A nanobody against bacterial ribosomal protein uS8

The starting design is a 124-residue nanobody that lies against uS8, a protein of the bacterial small ribosomal subunit, using CDR2, CDR3 and one face of its framework. All structures and binding effects described here are computed predictions, not measurements.

Target: MTDPIADMLTRMRNAIKAGHDRVEFPASKAKAGLCKVLKDEGYIRSFKIIAKSKNDIKIKVLFKEDAIVGLERVSKPGLRRYSGYSDIPRVISGLGTAIVSTSKGIISDREAKKLKVGGEILCNVW

Starting nanobody: EVQLVESGGGLVQPGGSLRLSCAASGFSLRTGGIIGWVRRAPGKGEELVARMFLGSGDTSYADSVKGRFTISADISKNTAYLQMNSLRVEDTAVYYCAKVPVTRDLPGKPEVYWGQGTLVTVSS

In silico complex, binder last:
Amino acid sequence: MTDPIADMLTRMRNAIKAGHDRVEFPASKAKAGLCKVLKDEGYIRSFKIIAKSKNDIKIKVLFKEDAIVGLERVSKPGLRRYSGYSDIPRVISGLGTAIVSTSKGIISDREAKKLKVGGEILCNVW
Amino acid sequence: EVQLVESGGGLVQPGGSLRLSCAASGFSLRTGGIIGWVRRAPGKGEELVARMFLGSGDTSYADSVKGRFTISADISKNTAYLQMNSLRVEDTAVYYCAKVPVTRDLPGKPEVYWGQGTLVTVSS
């Protein structure tokens, strides 16, 4: 797996297109951080960490009906995308959200500007 | 033909209230997605004021308006609203209604529906 975040986003897009109310994928700190931003911004109902065995830890996401319209991977292993806090591109004039990995954690573009921290732009959601 | 038509703007004194309306035609707010209000003040860029996820009813607000502004929708009237209380001079802007549709035919960001805007002036 060369881009675990892209894999997460693809699984989420596919589950939404299929009309499923949930999705599971392998857990990581980065993916949990992304899920926290998605929940705090209103895009998902909830998420939780599930240990199916000591070597099989998953994140389960419960979707909100018609909340996520789109998901876009921005920074990629072969082409990282970084920005200062004042230069983070707006997602659909602010109707969407950019999720940024910063020294203060994985946070929304709005929170990054409030805290005056830049970082790696992981993905956009709307 | 898809249209969003804003109304309710005008001149108001600081501390006053206004209610903006955004009437949708050519599509139904029942289809879900996001409806929101974006404002543009002279010499400033765009600022998201409020948004609402029509499916769940969840809302979020800019820090600058939280506690003062309320977004809502009446699906039977196919209209969204922005109640603006305790208005301040810095709230002066053209306010635009915007809709992010649920369905898209192509990869990438959807085509967003925009209204023409309504001017709100807060002045003594």

Numbering is sequential along each chain, not an antibody scheme. In CDR2, R51 pairs with target E41, F53 rests on target G42, Y43 and A67, and D58 pairs with target K64. Binder E46, L48, V100, P110, V112 and W114 line the target's R90–L95 loop, while binder D63 and K109 form salt bridges with target K114 and E72.

Step 1 is S56D, at a CDR2 serine that only grazes target K64. Scoring suggests much better binding, and this becomes the reference, the design subsequent mutations are made on and compared with. The aspartate forms a salt bridge with K64, a plausible source of the gain, and binder R104 picks up another with target D66.

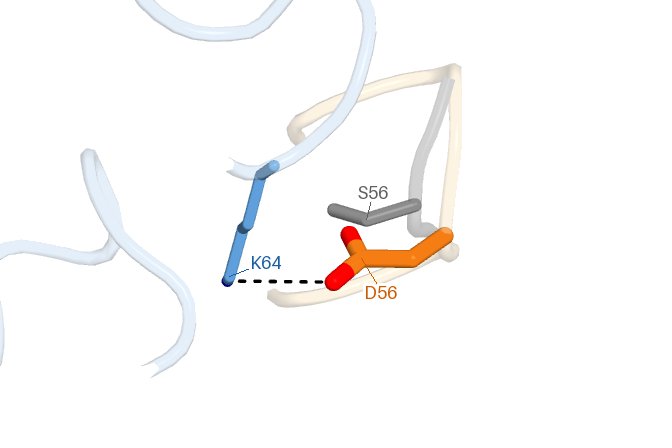
S56D beside target K64, with the old side chain gray, the new one orange and target residues blue. Here and below, any dashes link polar atoms that lie close in one sampled model; the text counts only contacts that most of the models share.

Step 2, F53E, replaces the ring lying on target G42, Y43 and A67. Predicted binding weakens sharply. The glutamate reaches target K64, but that probably cannot repay the lost aromatic packing, and salt bridges to target E41 and K114 disappear too.

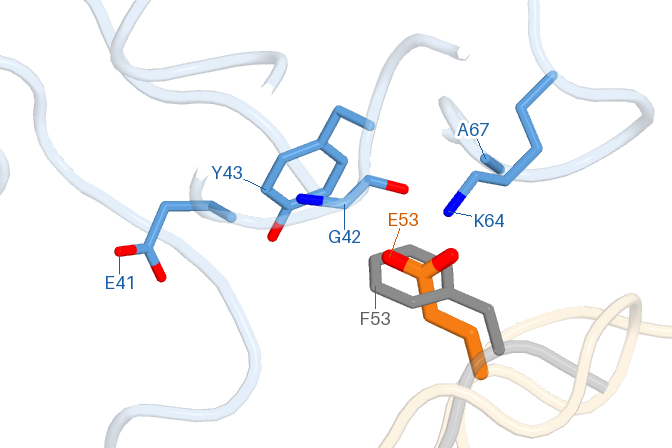
F53E with target E41, G42, Y43, K64 and A67.

Step 3, R51E, reverses the charge of an arginine that bonds to target E41, Y43 and the L95 backbone. With this mutation, the complex is expected to be far less stable. No reliable pose emerges, though repulsion from E41 is a reasonable guess.

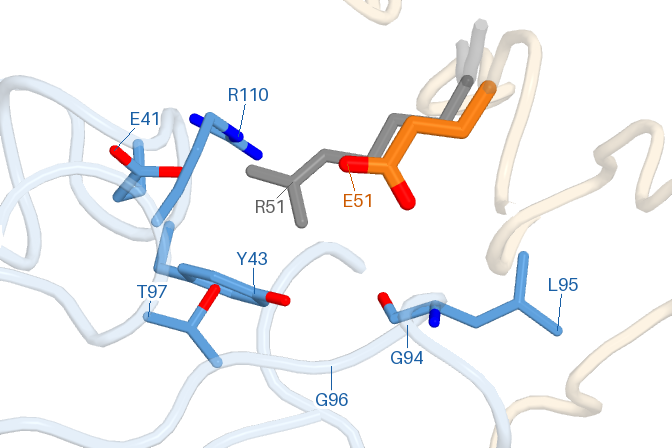
R51E near target E41, Y43 and L95.

Step 4 combines D56S, L106F and G108P. D56 pairs with target K64, L106 lies against target R13, I16, K17 and V69, and G108 brushes target E72 and W126. The set appears inconsequential for predicted binding. The salt bridge goes, F106 adds target G70 to the leucine's contacts, and P108 makes no lasting contact, so losses and gains may cancel.

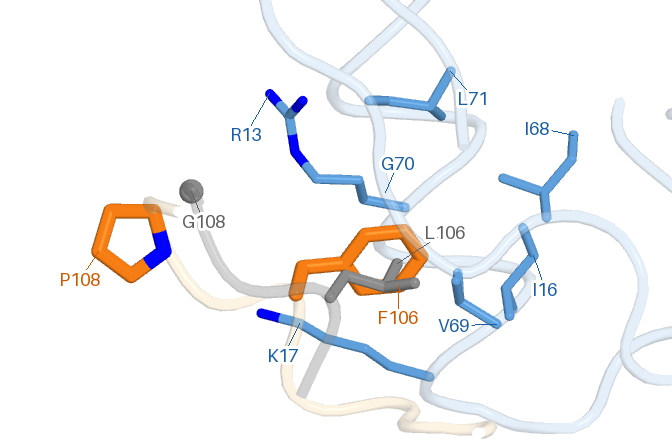
L106F and G108P near target R13, I16, K17, V69 and G70.

Step 5 makes I34H, R51N and P110V. I34, in CDR1, touches target Y43, R51 holds target E41, Y43 and L95, and P110 sits on target I92 and W126. Scoring suggests poorer binding. V110 keeps the proline's partners and H34 shifts to L95, while N51 hardly reaches the target. The lost arginine bonds are a likely cause, though not isolated here.

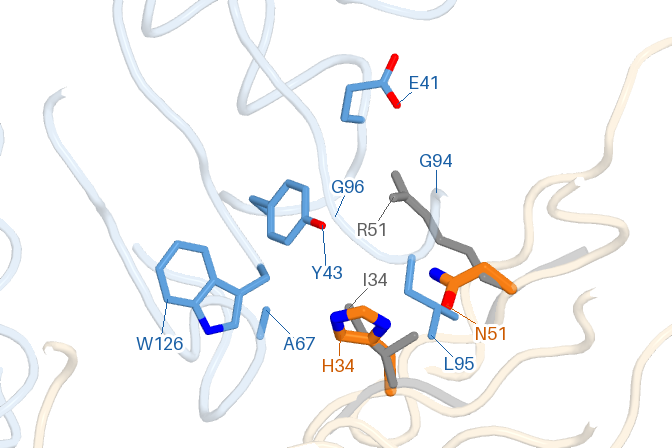
R51N and I34H near target E41, Y43 and L95.

Step 6 changes that same arginine alone, with R51I. This weakens modelled binding. Isoleucine still packs against target L95 but cannot make the polar bonds, and in this background packing seems not to be enough.

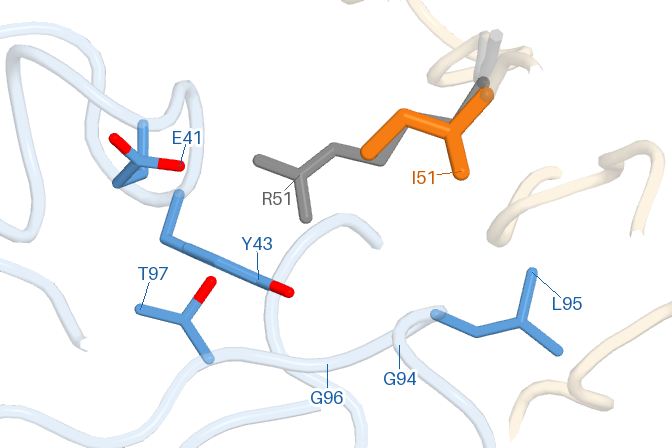
R51I near target E41, Y43 and L95.

Step 7 introduces F53Y, D56N and V102I, where the old residues meet the target's G42/Y43/A67 patch, K64 and D66, respectively. The complex is predicted to be about as stable as before. Y53 and I102 reach target V69 and N56 hydrogen-bonds to the target E65 backbone, perhaps offsetting lost salt bridges to target K64 and E41.

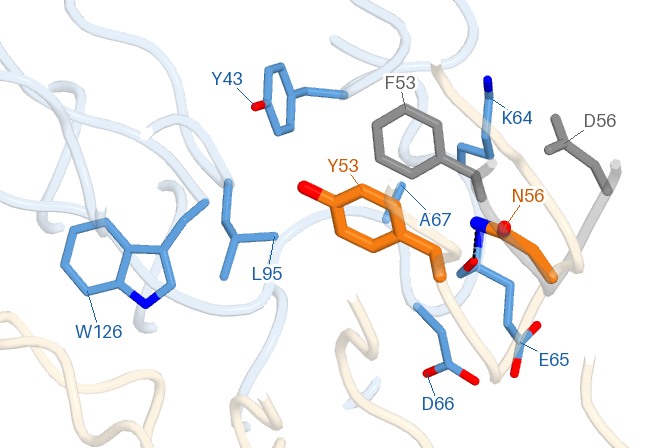
F53Y and D56N near target Y43, K64, E65 and A67.

Step 8, with D56Y, D58L and P110S, replaces both acids facing target K64 and the proline on target I92 and W126. The combination appears strongly detrimental to computed binding. Y56 lies along K64 and bonds to the target E65 backbone, but L58 and S110 make only glancing contact. Losing charge pairing and nonpolar packing together probably explains it.

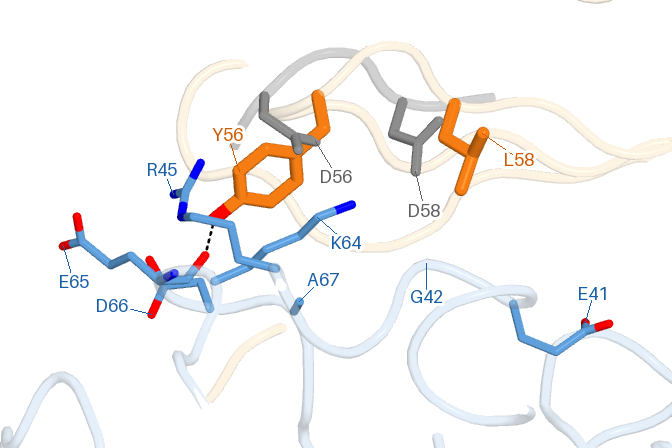
D56Y and D58L near target E41, G42, K64 and E65.

Step 9, V112Y, enlarges a residue resting on target I92. Scoring suggests essentially unchanged binding. Tyrosine rests on the same isoleucine and finds no new partner, so the extra bulk seems merely tolerated.

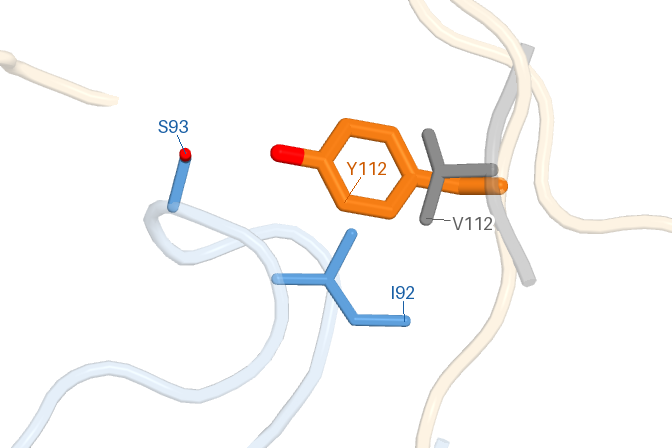
V112Y beside target I92 and S93.

Step 10 is D105Q, at a CDR3 residue that just skims target K17. It strengthens predicted binding and joins S56D in the reference. Glutamine is equally peripheral, and binder R104 loses its salt bridge to target D66, so the contacts do not explain the gain.

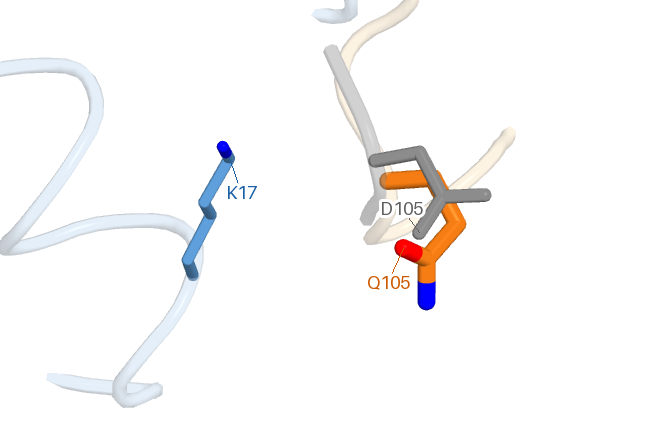
D105Q beside target K17.

Step 11, D56S, removes one of the aspartates paired with target K64. The resulting complex is expected to be less stable. Serine scarcely reaches the lysine, which supports a role for the salt bridge in this background.

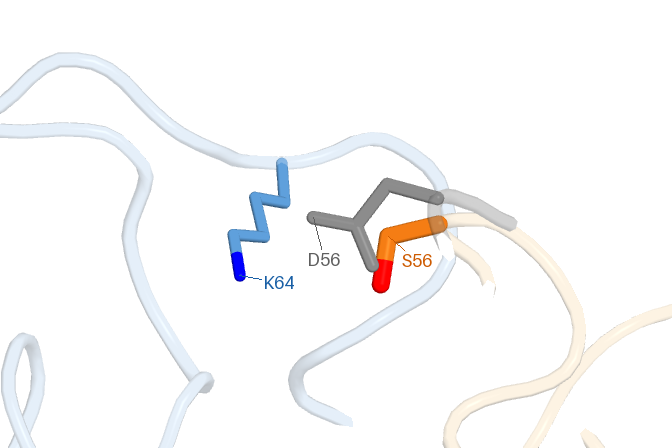
D56S beside target K64.

Step 12 brings R51L, P101K and V112A. Here R51 bonds to target E41, L95 and T97, P101 grazes target V69, and V112 rests on target I92. The trio appears beneficial to predicted binding, and all three enter the reference. L51 packs against L95, while K101 and A112 make little contact. Binder I34 also gains L95, F53 gains E41, and binder G33 forms a backbone hydrogen bond with target D66. Closer packing may replace the arginine's bonds, but R51I made similar contacts and fared worse, so no single mutation can take the credit.

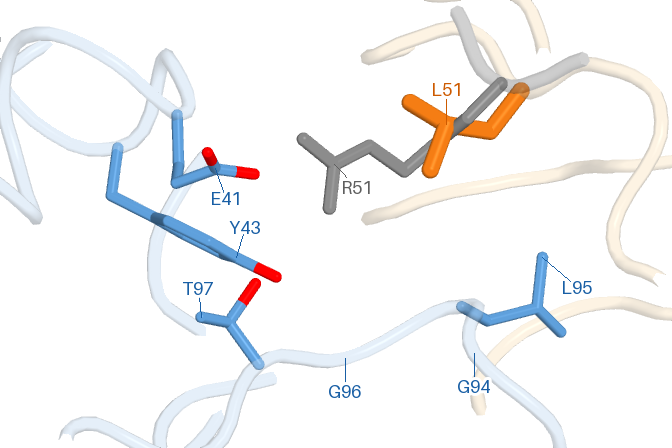
R51L near target E41, Y43, L95 and T97.

Step 13 makes I34E, G55V and P110E. I34 now touches target Y43 and L95, G55 brushes target E65, and P110 sits against target V91, I92 and W126. Scoring suggests much poorer binding. The model settles on no dependable pose, plausibly because two carboxylates land on largely nonpolar surfaces.

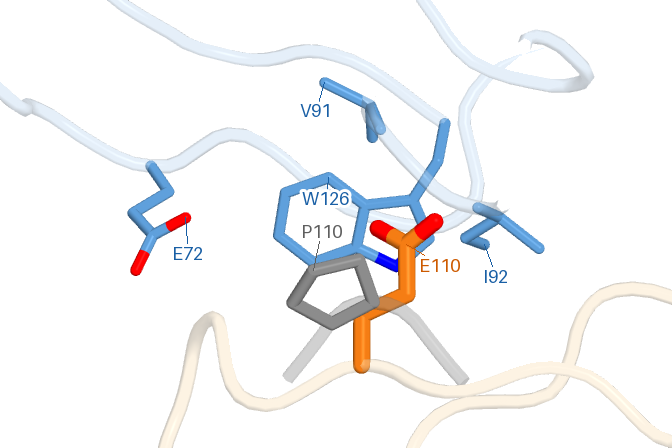
P110E, laid onto the earlier design's pose, with target E72, V91, I92 and W126.

Step 14 changes the same two packing residues with I34D and P110M, and adds A112F at the edge of target I92. Predicted binding is greatly weakened. Again the pose is uncertain. An acid at binder position 34 is a suspect shared with the previous step, though crowding by the larger side chains could also contribute.

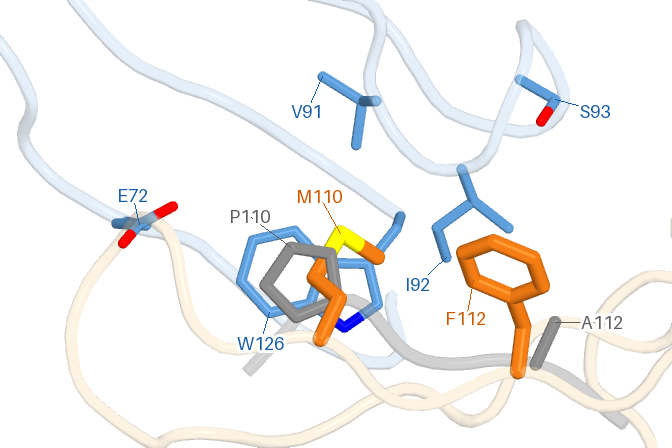
P110M and A112F, laid onto the earlier design's pose, near target V91, I92, S93 and W126.

Step 15, G108S, alters a glycine in faint contact with target W126. The modelled complex is about as stable as before. Serine engages no further, consistent with a position on the rim of the interface.

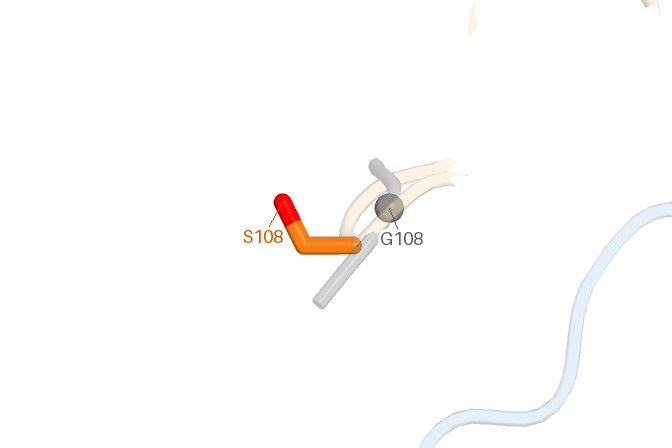
G108S, with no target residue close enough to draw.

Step 16 combines F53Y, G55L and L106D. F53 covers target E41, G42, Y43 and A67, G55 brushes target E65, and L106 now has no persistent partner. Together they appear detrimental to predicted binding. Y53 bonds to the E41 backbone, L55 meets target E65 and D66, and D106 stays unengaged. Binder I34 loses target L95, which may matter, but the contacts give no clear explanation.

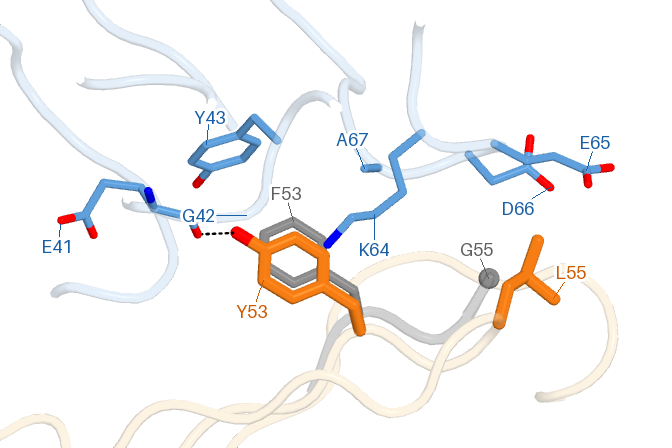
F53Y and G55L near target E41, Y43, E65, D66 and A67.

Step 17 applies D56S to the current reference, where the aspartate still pairs with target K64. Scoring suggests roughly unchanged binding, and the reference keeps D56. The salt bridge is lost as in step 11, so its value seems to depend on the rest of the interface.

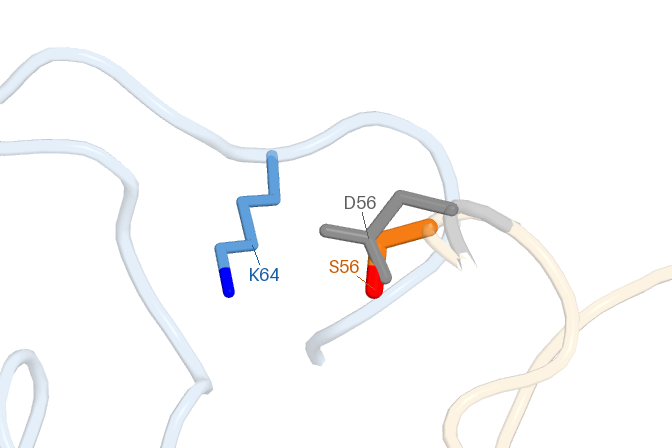
D56S next to target K64.

The best design is that of step 12, carrying R51L, S56D, P101K, D105Q and V112A. It has a confidently modelled interface and is predicted to bind far better than the start.

Final nanobody: EVQLVESGGGLVQPGGSLRLSCAASGFSLRTGGIIGWVRRAPGKGEELVALMFLGDGDTSYADSVKGRFTISADISKNTAYLQMNSLRVEDTAVYYCAKVKVTRQLPGKPEAYWGQGTLVTVSS

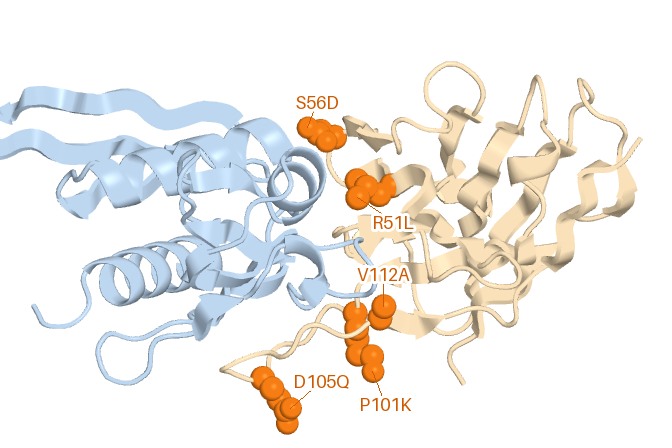
The final complex, with the target pale blue, the binder pale orange and side chains that differ from the start as orange spheres.

Against this target, the predictions favor nonpolar packing with acidic side chains alongside. Binder I34, L48, L51 and V100 surround target L95, P110 covers target I92 and W126, and an aromatic ring at binder 53 suits the patch around target Y43 and A67. Aspartates at binder 56 and 58 complement target K64, although the one at 56 matters less in the final background. Binder 51 does well as an arginine paired with target E41, or as leucine in the company of K101 and A112. Glutamine is preferred to aspartate at binder 105 for no visible reason, and 108 and 112 tolerate some change. The predictions argue against glutamate at binder 51 or 53 and, from combined mutations only, against acids at 34, polar residues at 110, and giving up both salt bridges to target K64.